The target was spermidine N(1)-acetyltransferase from Escherichia coli.

Target sequence: PSAHSVKLRPLEREDLRYVHQLDNNASVMRYWFEEPYEAFVELSDLYDKHIHDQSERRFVVECDGEKAGLVELVEINHVHRRAEFQIIISPEYQGKGLATRAAKLAMDYGFTVLNLYKLYLIVDKENEKAIHIYRKLGFSVEGELMHEFFINGQYRNAIRMCIFQHQYLAEHKTPGQTLLKPTAQ

Starting minibinder sequence: SLIELLSAGGMSPEEAEREAELFFDALEELSDRDAIYAYSLVQRAARRGTPESYRELERELLQAADSVEDPTARRVFRIFARFARRWAERAAAR

A model of the two together, with the target as the first chain:
């Protein structure tokens, strides 16, 4: 494990230029399945529109006090207690185990602060590094999305993976905590 | 999957799983770009699955290691070259 300090902090307006640079980095955008070109004004407008949206939570990943990535919980559905998890690590911070550490922090927030039952994600089927990381974190494949994206002149499949609250709590239970387990799905 | 490709080359399912896990654990230390590149080379060699394809993979990975400036990427590419040598030996033993 790295000696680096890794934490999540809420996204703030002053972070939007950093986020815009992540969105416009073609290698980074490939894993989000989004167009690499967006105007900064459009992103600023989205921030202003969504600052109070309870279906979204966005965090900057900090490594030793420096911005290293972005974590999002989106499509938060409080009735069904599920959300989509997204993470991007800046290229210069990749290969340092930050994705795993940031994902654990986001899962802890989603399962213990937001009391979510299910977290899921969508990942490029060819991104086997990310899939390996998520499997080690306890995520399981729940489906394949055929020709989900059109990138570089080719259709690409995506894998949908998920993990449930009881699986997370069982691995991170402290003495005295009760594991809540659904009786039916 | 890599497990299926290695198994087709003669490894037991247990051995193929161990080799794949070691490979993907090391792959985590690479940037996404370097990981995609390295795994593409591995897949190409494993689809052929011959001692020759794995020896070719070893040479390619050593050349890649010699051409990168990042010490971590250089080390990981050399680790992958050792995997390729081992896989060539396993394929040859068949």

All structures and binding outcomes described here were predicted by computation, and none was measured.

The first trial introduced D32N+A38L. Binder Asp32, in helix 3, formed a salt bridge with target Lys129 and met target Gln94 through packing and a backbone hydrogen bond; Ala38 had no steady contact. Given these mutations, the model expected diminished binding, so the starting design remained the template. No reliable pose emerged, possibly because neutral asparagine could not sustain the salt bridge.

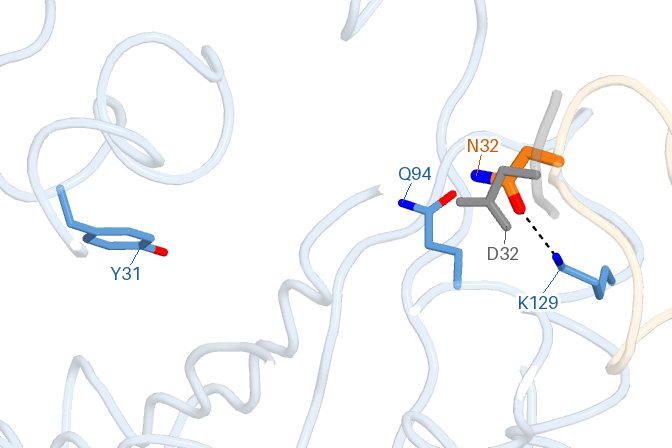
D32N beside target Tyr31, Gln94 and Lys129, with the old side chain gray, the new one orange and target residues blue. In every panel, a dashed line is a polar contact in that particular model; some don't hold up in repeat predictions, and the text doesn't count them.

F24L+S31P changed binder Phe24, which lay against target Glu128 and His132 from helix 2, and loop residue Ser31, which grazed target Gln94 and Lys129. Once both were introduced, the predicted interaction strengthened greatly, and this design became the template. Leu24 kept only the His132 contact, and Pro31 stayed peripheral. Binder Leu27 now met Lys129, while binder Tyr39 lost its hydrogen bond to Glu128. The smaller leucine may have let helix 2 settle, or proline may have stiffened the loop.

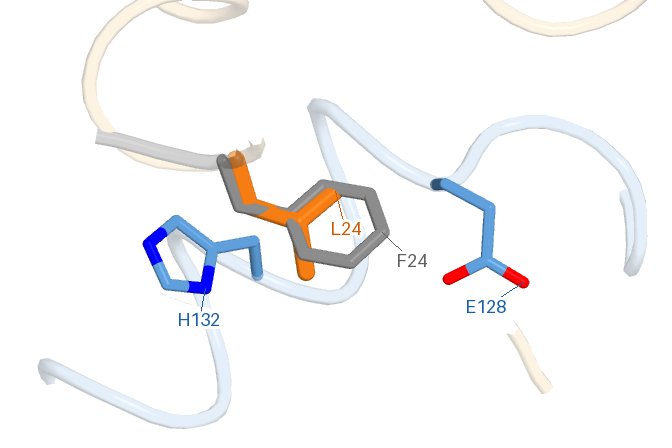
F24L with target Glu128 and His132.

In E28D+Y39F, binder Glu28 had hydrogen-bonded to target His132, packed against His132 and Ile133, and paired with Lys136; binder Tyr39 had rested on target Glu128. According to the structural model, the pair sharply decreased binding, and it was dropped. The binder could not be placed with confidence, perhaps because aspartate, although equally charged, was too short to reach the partners of Glu28.

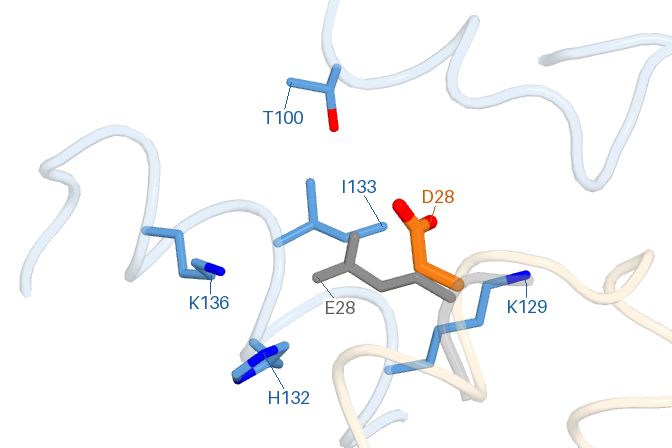
E28D with target His132, Ile133 and Lys136.

E29S+L30H replaced binder Glu29, which brushed target Gly95, and Leu30, a loop residue joined to target Lys129 by a backbone hydrogen bond. Relative to the template, the predicted association was much weaker, and neither mutation was kept. The pose was uncertain. A backbone bond needs no particular side chain, but histidine may have reshaped the loop that presented it.

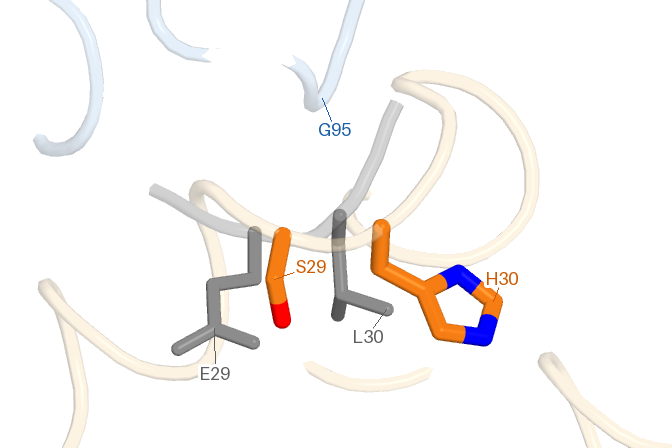
E29S+L30H near target Gly95.

L27Y+Y39R altered binder Leu27 and Tyr39, which leaned on target Lys129 and Glu128, respectively. With these mutations, the model expected greatly diminished binding, and the template stood. No dependable arrangement was found; a bulky tyrosine may have fitted poorly where leucine had met the lysine.

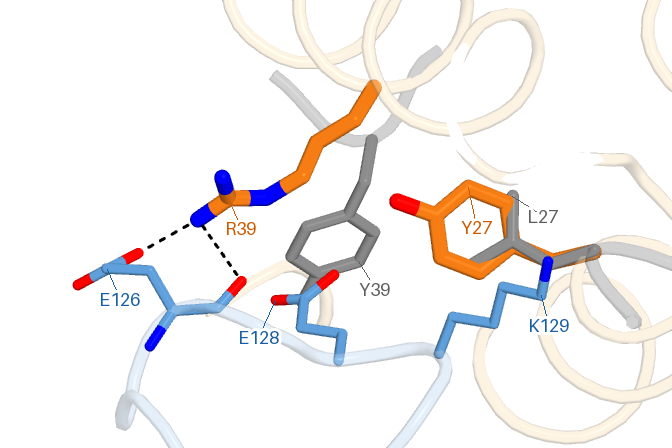
L27Y+Y39R with target Glu126, Glu128 and Lys129.

E29G+D32L removed the acids of binder Glu29, at the edge of target Gly95, and Asp32, bonded to target Gln94 and Lys129. Once they were gone, the modelled interaction weakened severely, and the variant was set aside. Its position was unresolved. Leucine could not supply the polar bonds of a carboxylate, and glycine may also have loosened helix 2.

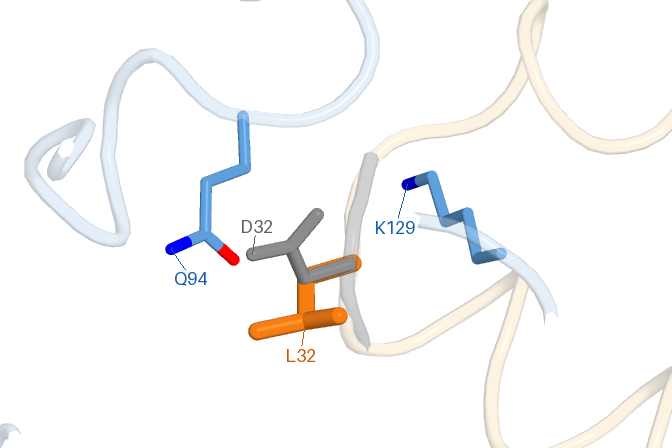
D32L with target Gln94 and Lys129, the old binder laid onto the new pose.

E28D+D32S shortened binder Glu28, the partner of target His132, Ile133 and Lys136, and Asp32, the partner of target Gln94 and Lys129. The structural model indicated a large decrease in binding, so the template was retained. No trustworthy pose remained, plausibly because salt bridges from both helices were compromised together.

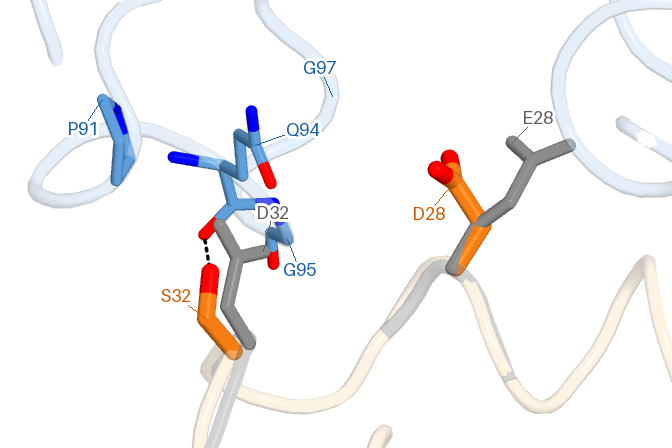
E28D+D32S with target Pro91, Gln94, Gly95 and Gly97, the old binder superimposed on the new pose.

E21N+E29Y changed binder Glu21 and Glu29, which only skimmed target His132 and Gly95, respectively. Compared with the template, the predicted association was about the same, and the pair was not adopted. Tyr29 lay against target Lys96, and binder Asp25 gained a backbone hydrogen bond to His132. Binder Glu28 reached target Gly97 and Thr100 but lost its packing against His132, so gains and losses may have cancelled.

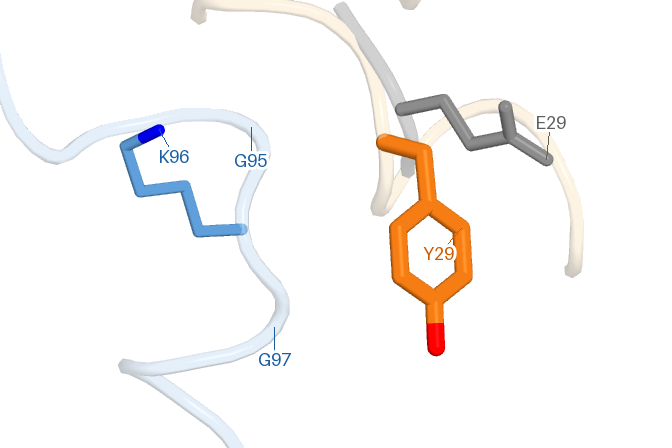
E29Y with target Gly95, Lys96 and Gly97.

D32S+Y39F altered helix 3, where binder Asp32 held target Gln94 and Lys129 and binder Tyr39 touched target Glu128. Given this pair, the expected binding was far poorer, and the template stayed. The model settled on no clear pose. Serine can form hydrogen bonds but lacks charge, making loss of the Lys129 pairing a likely cause.

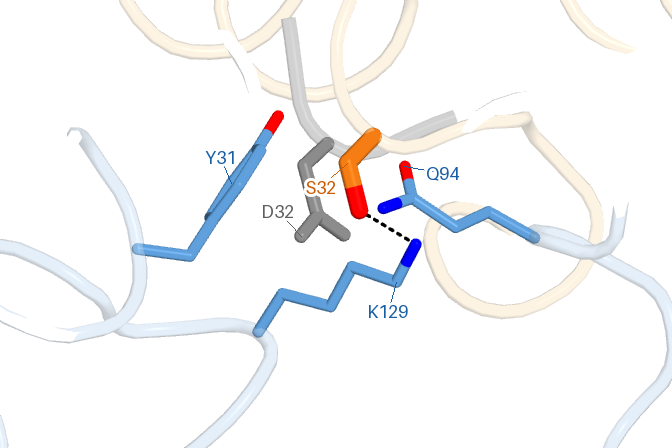
D32S with target Tyr31, Gln94 and Lys129.

L27D+E29T replaced binder Leu27, lying against target Lys129, and Glu29, marginally touching target Gly95. With both in place, the computed interaction weakened greatly, and they were discarded. Placement was unreliable. Although an acid near lysine might seem attractive, leucine probably offered nonpolar packing that aspartate could not.

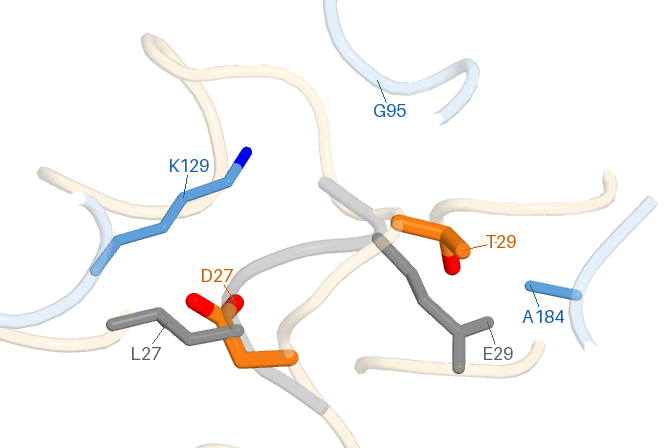
L27D+E29T with target Gly95, Lys129 and Ala184, the old binder overlaid on the new pose.

E21T+A35D changed binder Glu21, on the fringe of target His132, and Ala35, which sat against target Lys129 from helix 3. According to the model, binding decreased steeply, and the template was kept. Yet Asp35 preserved the packing and added a salt bridge to Lys129, while binder Leu2, Leu24 and Tyr39 gained contacts with target Glu128. These contacts did not explain the loss, though stripping water from a partly buried acid might have contributed.

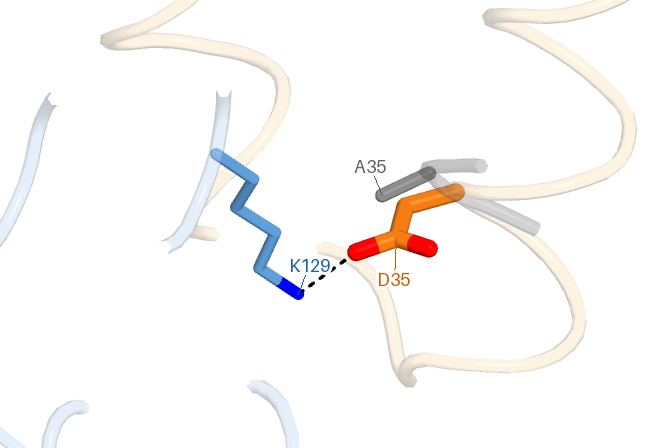
A35D with target Lys129.

P31F+D32L put hydrophobic residues in place of binder Pro31, which grazed target Gln94, Gly95 and Lys129, and Asp32, which bonded to Gln94 and Lys129. Relative to the template, the modelled association was far weaker, and the pair was rejected. The pose was ill defined, consistent with a poor match between greasy side chains and this polar patch.

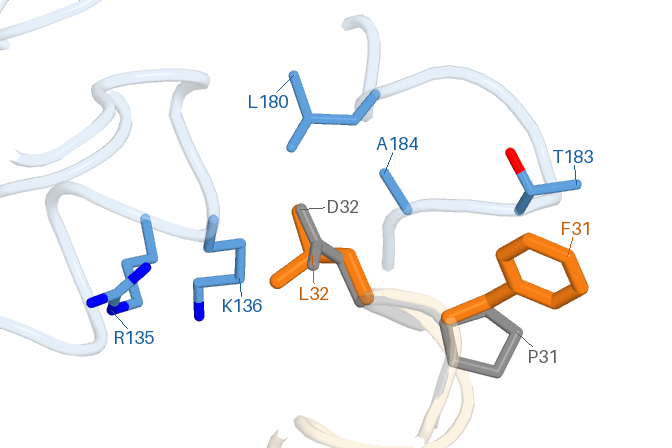
P31F+D32L with target Arg135, Lys136 and Leu180, the old binder laid onto the new pose.

E29H+Y39F exchanged binder Glu29, lightly touching target Gly95, and Tyr39, resting on target Glu128. Given these mutations, the model expected essentially unaltered binding, and the template stood. His29 and Phe39 kept those contacts, although binder Leu27 no longer packed against target Lys129. The tyrosine hydroxyl seemed dispensable, pointing to E28D and D32S as the causes of the earlier losses with Y39F.

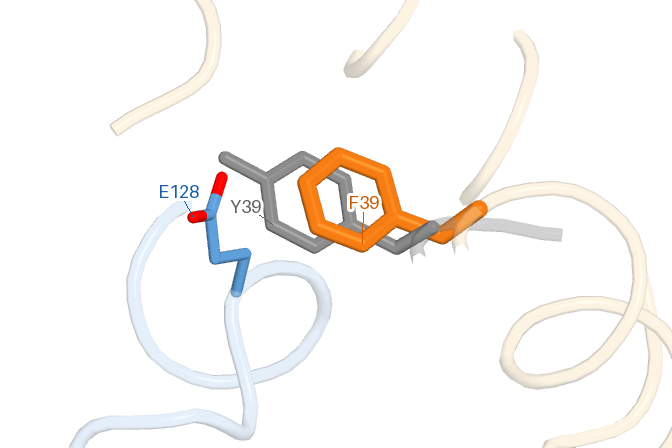
Y39F with target Glu128.

E21T+L27E changed binder Glu21, scarcely in contact with target His132, and Leu27, the packing partner of target Lys129. Once they were introduced, the predicted interaction weakened drastically, and neither was carried forward. No credible pose was obtained. An acid again seemed unsuited to position 27, but E21T had now appeared in two large losses and could not be cleared.

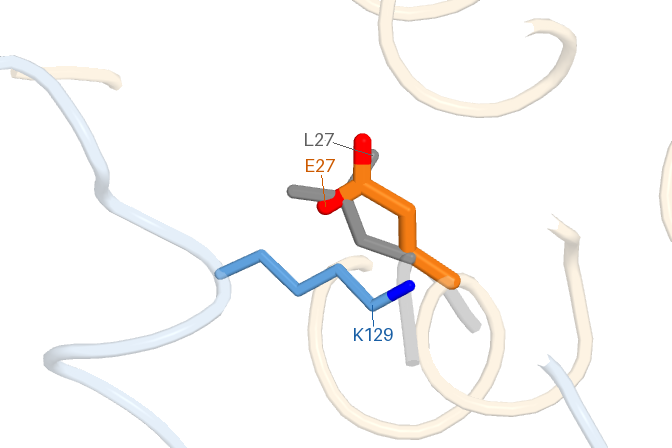
L27E with target Lys129.

P31S+Y39R restored serine at binder position 31, bordering target Gln94, Gly95 and Lys129, and replaced the tyrosine lying on target Glu128. The structural model left binding largely unaffected, and the template was unchanged. Arg39 still met Glu128 and hydrogen-bonded to target Tyr31 and the Glu126 backbone, but approached the like charge of target Arg156, which may have offset those bonds. Binder Glu21, Leu24 and Asp32 also gained packing. Proline thus appeared inessential here, and L27Y became the likelier cause of the earlier loss with Y39R.

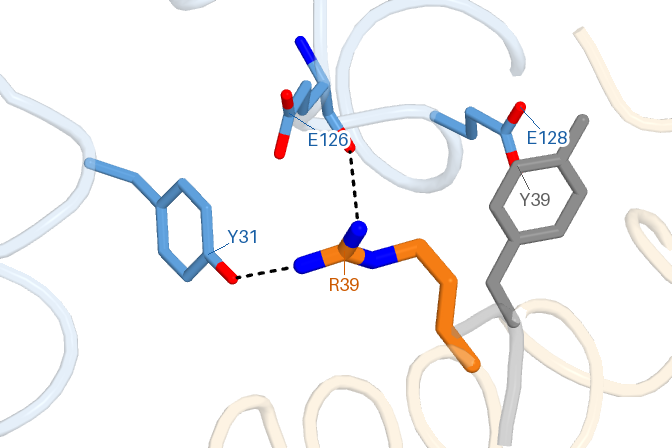
Y39R with target Tyr31, Glu126 and Glu128.

Y39F+S53D changed binder Tyr39, against target Glu128, and Ser53, in helix 4 without steady target contact. Relative to the template, the predicted association strengthened slightly, and this design became the new template. Phe39 stayed on Glu128 and Asp53 made no lasting contact, leaving the small gain unexplained.

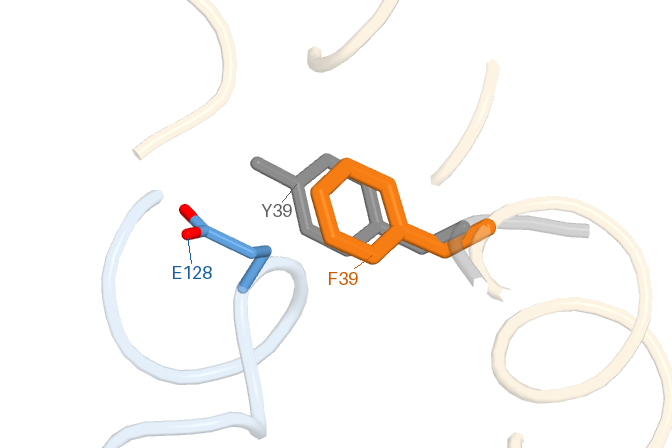
Y39F beside target Glu128.

P31H+D32H placed histidines at binder Pro31 and Asp32, the former skirting target Gln94, Gly95 and Lys129, the latter bonded to Gln94 and Lys129. With this pair, the model expected much diminished binding, and the template was retained. The binder had no convincing placement. As with every other replacement of Asp32, loss of the negative charge was a plausible cause.

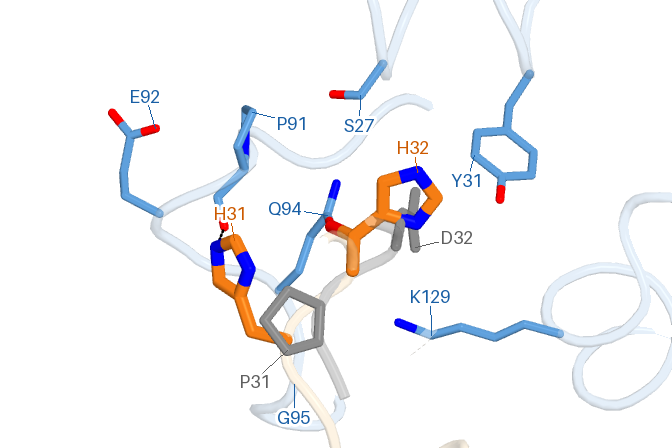
P31H+D32H with target Tyr31, Gln94, Gly95 and Lys129.

S1G+E29H altered binder Ser1 and Glu29, which brushed target Glu128 and Gly95, respectively. After their introduction, the computed interaction persisted almost unaltered, and they were not kept. Gly1 had no steady contact, His29 stayed marginal, and binder Asp25 gained a backbone hydrogen bond to target His132. Both mutated positions appeared to contribute little.

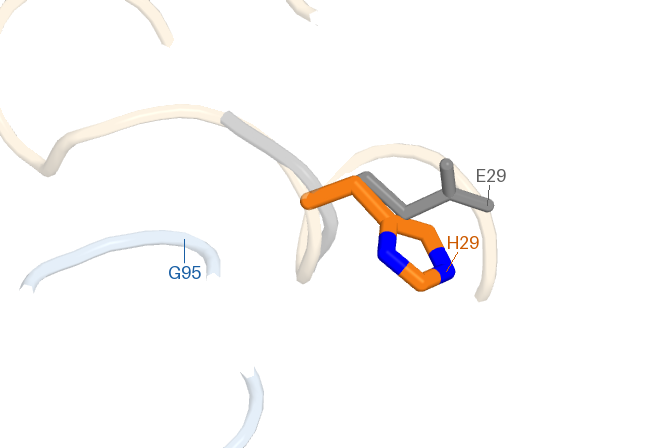
E29H with target Gly95.

I36K+F39S changed binder Ile36, in helix 3 with no stable target contact, and Phe39, which lay on target Glu128. According to the structural model, the pair increased binding, and it was adopted. Ser39 and binder Gln43 both hydrogen-bonded to Glu128, whereas Lys36 sat near the like charge of target Arg156. A small polar residue may have opened Glu128 to hydrogen bonding, outweighing any repulsion, although neither mutation was tested alone.

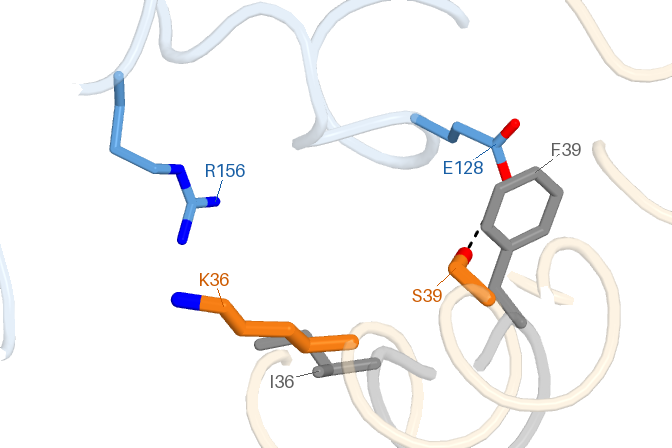
I36K+F39S with target Glu128 and Arg156.

This design, F24L+S31P+I36K+Y39S+S53D relative to the start, was the best overall, with a confidently modelled interface and far better predicted binding than the starting binder.

Final sequence: SLIELLSAGGMSPEEAEREAELFLDALEELPDRDAKYASSLVQRAARRGTPEDYRELERELLQAADSVEDPTARRVFRIFARFARRWAERAAAR

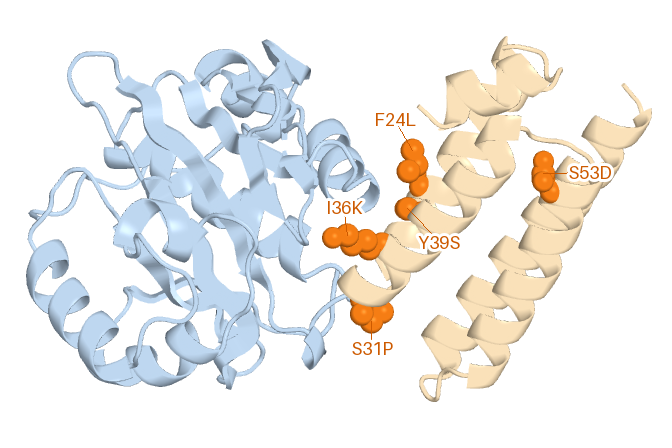
The final complex, with the target pale blue, the binder pale orange and side chains differing from the start as orange spheres.

Taken together, the predictions favored a binder that engaged the target helix bearing Glu128, Lys129, His132, Ile133 and Lys136 with precisely placed acids. Binder Asp32 paired with Lys129 and bonded to Gln94 in a target loop, while binder Asp25 and Glu28 engaged His132 and Lys136. Position 28 appeared to need the reach of glutamate; Asp25 was never varied. Around these acids, the favored binder residues were nonpolar and modest in size: Leu24 against His132, Leu27 and Ala35 against Lys129, and Leu30 in the loop bonded to that lysine. Opposite target Glu128, binder position 39 accepted aromatic residues or arginine, but the best design offered hydrogen bonds from Ser39 and Gln43. Binder positions 1 and 29 tolerated some change, and position 31 accepted serine or proline.

The predictions disfavored designs that replaced Asp32, shortened Glu28, put histidine at position 30, or placed tyrosine or an acid at position 27, with the caveat that every mutation was tried in a pair. They also argued against crowding further acids around target Lys129, where even a new salt bridge accompanied much weaker predicted binding.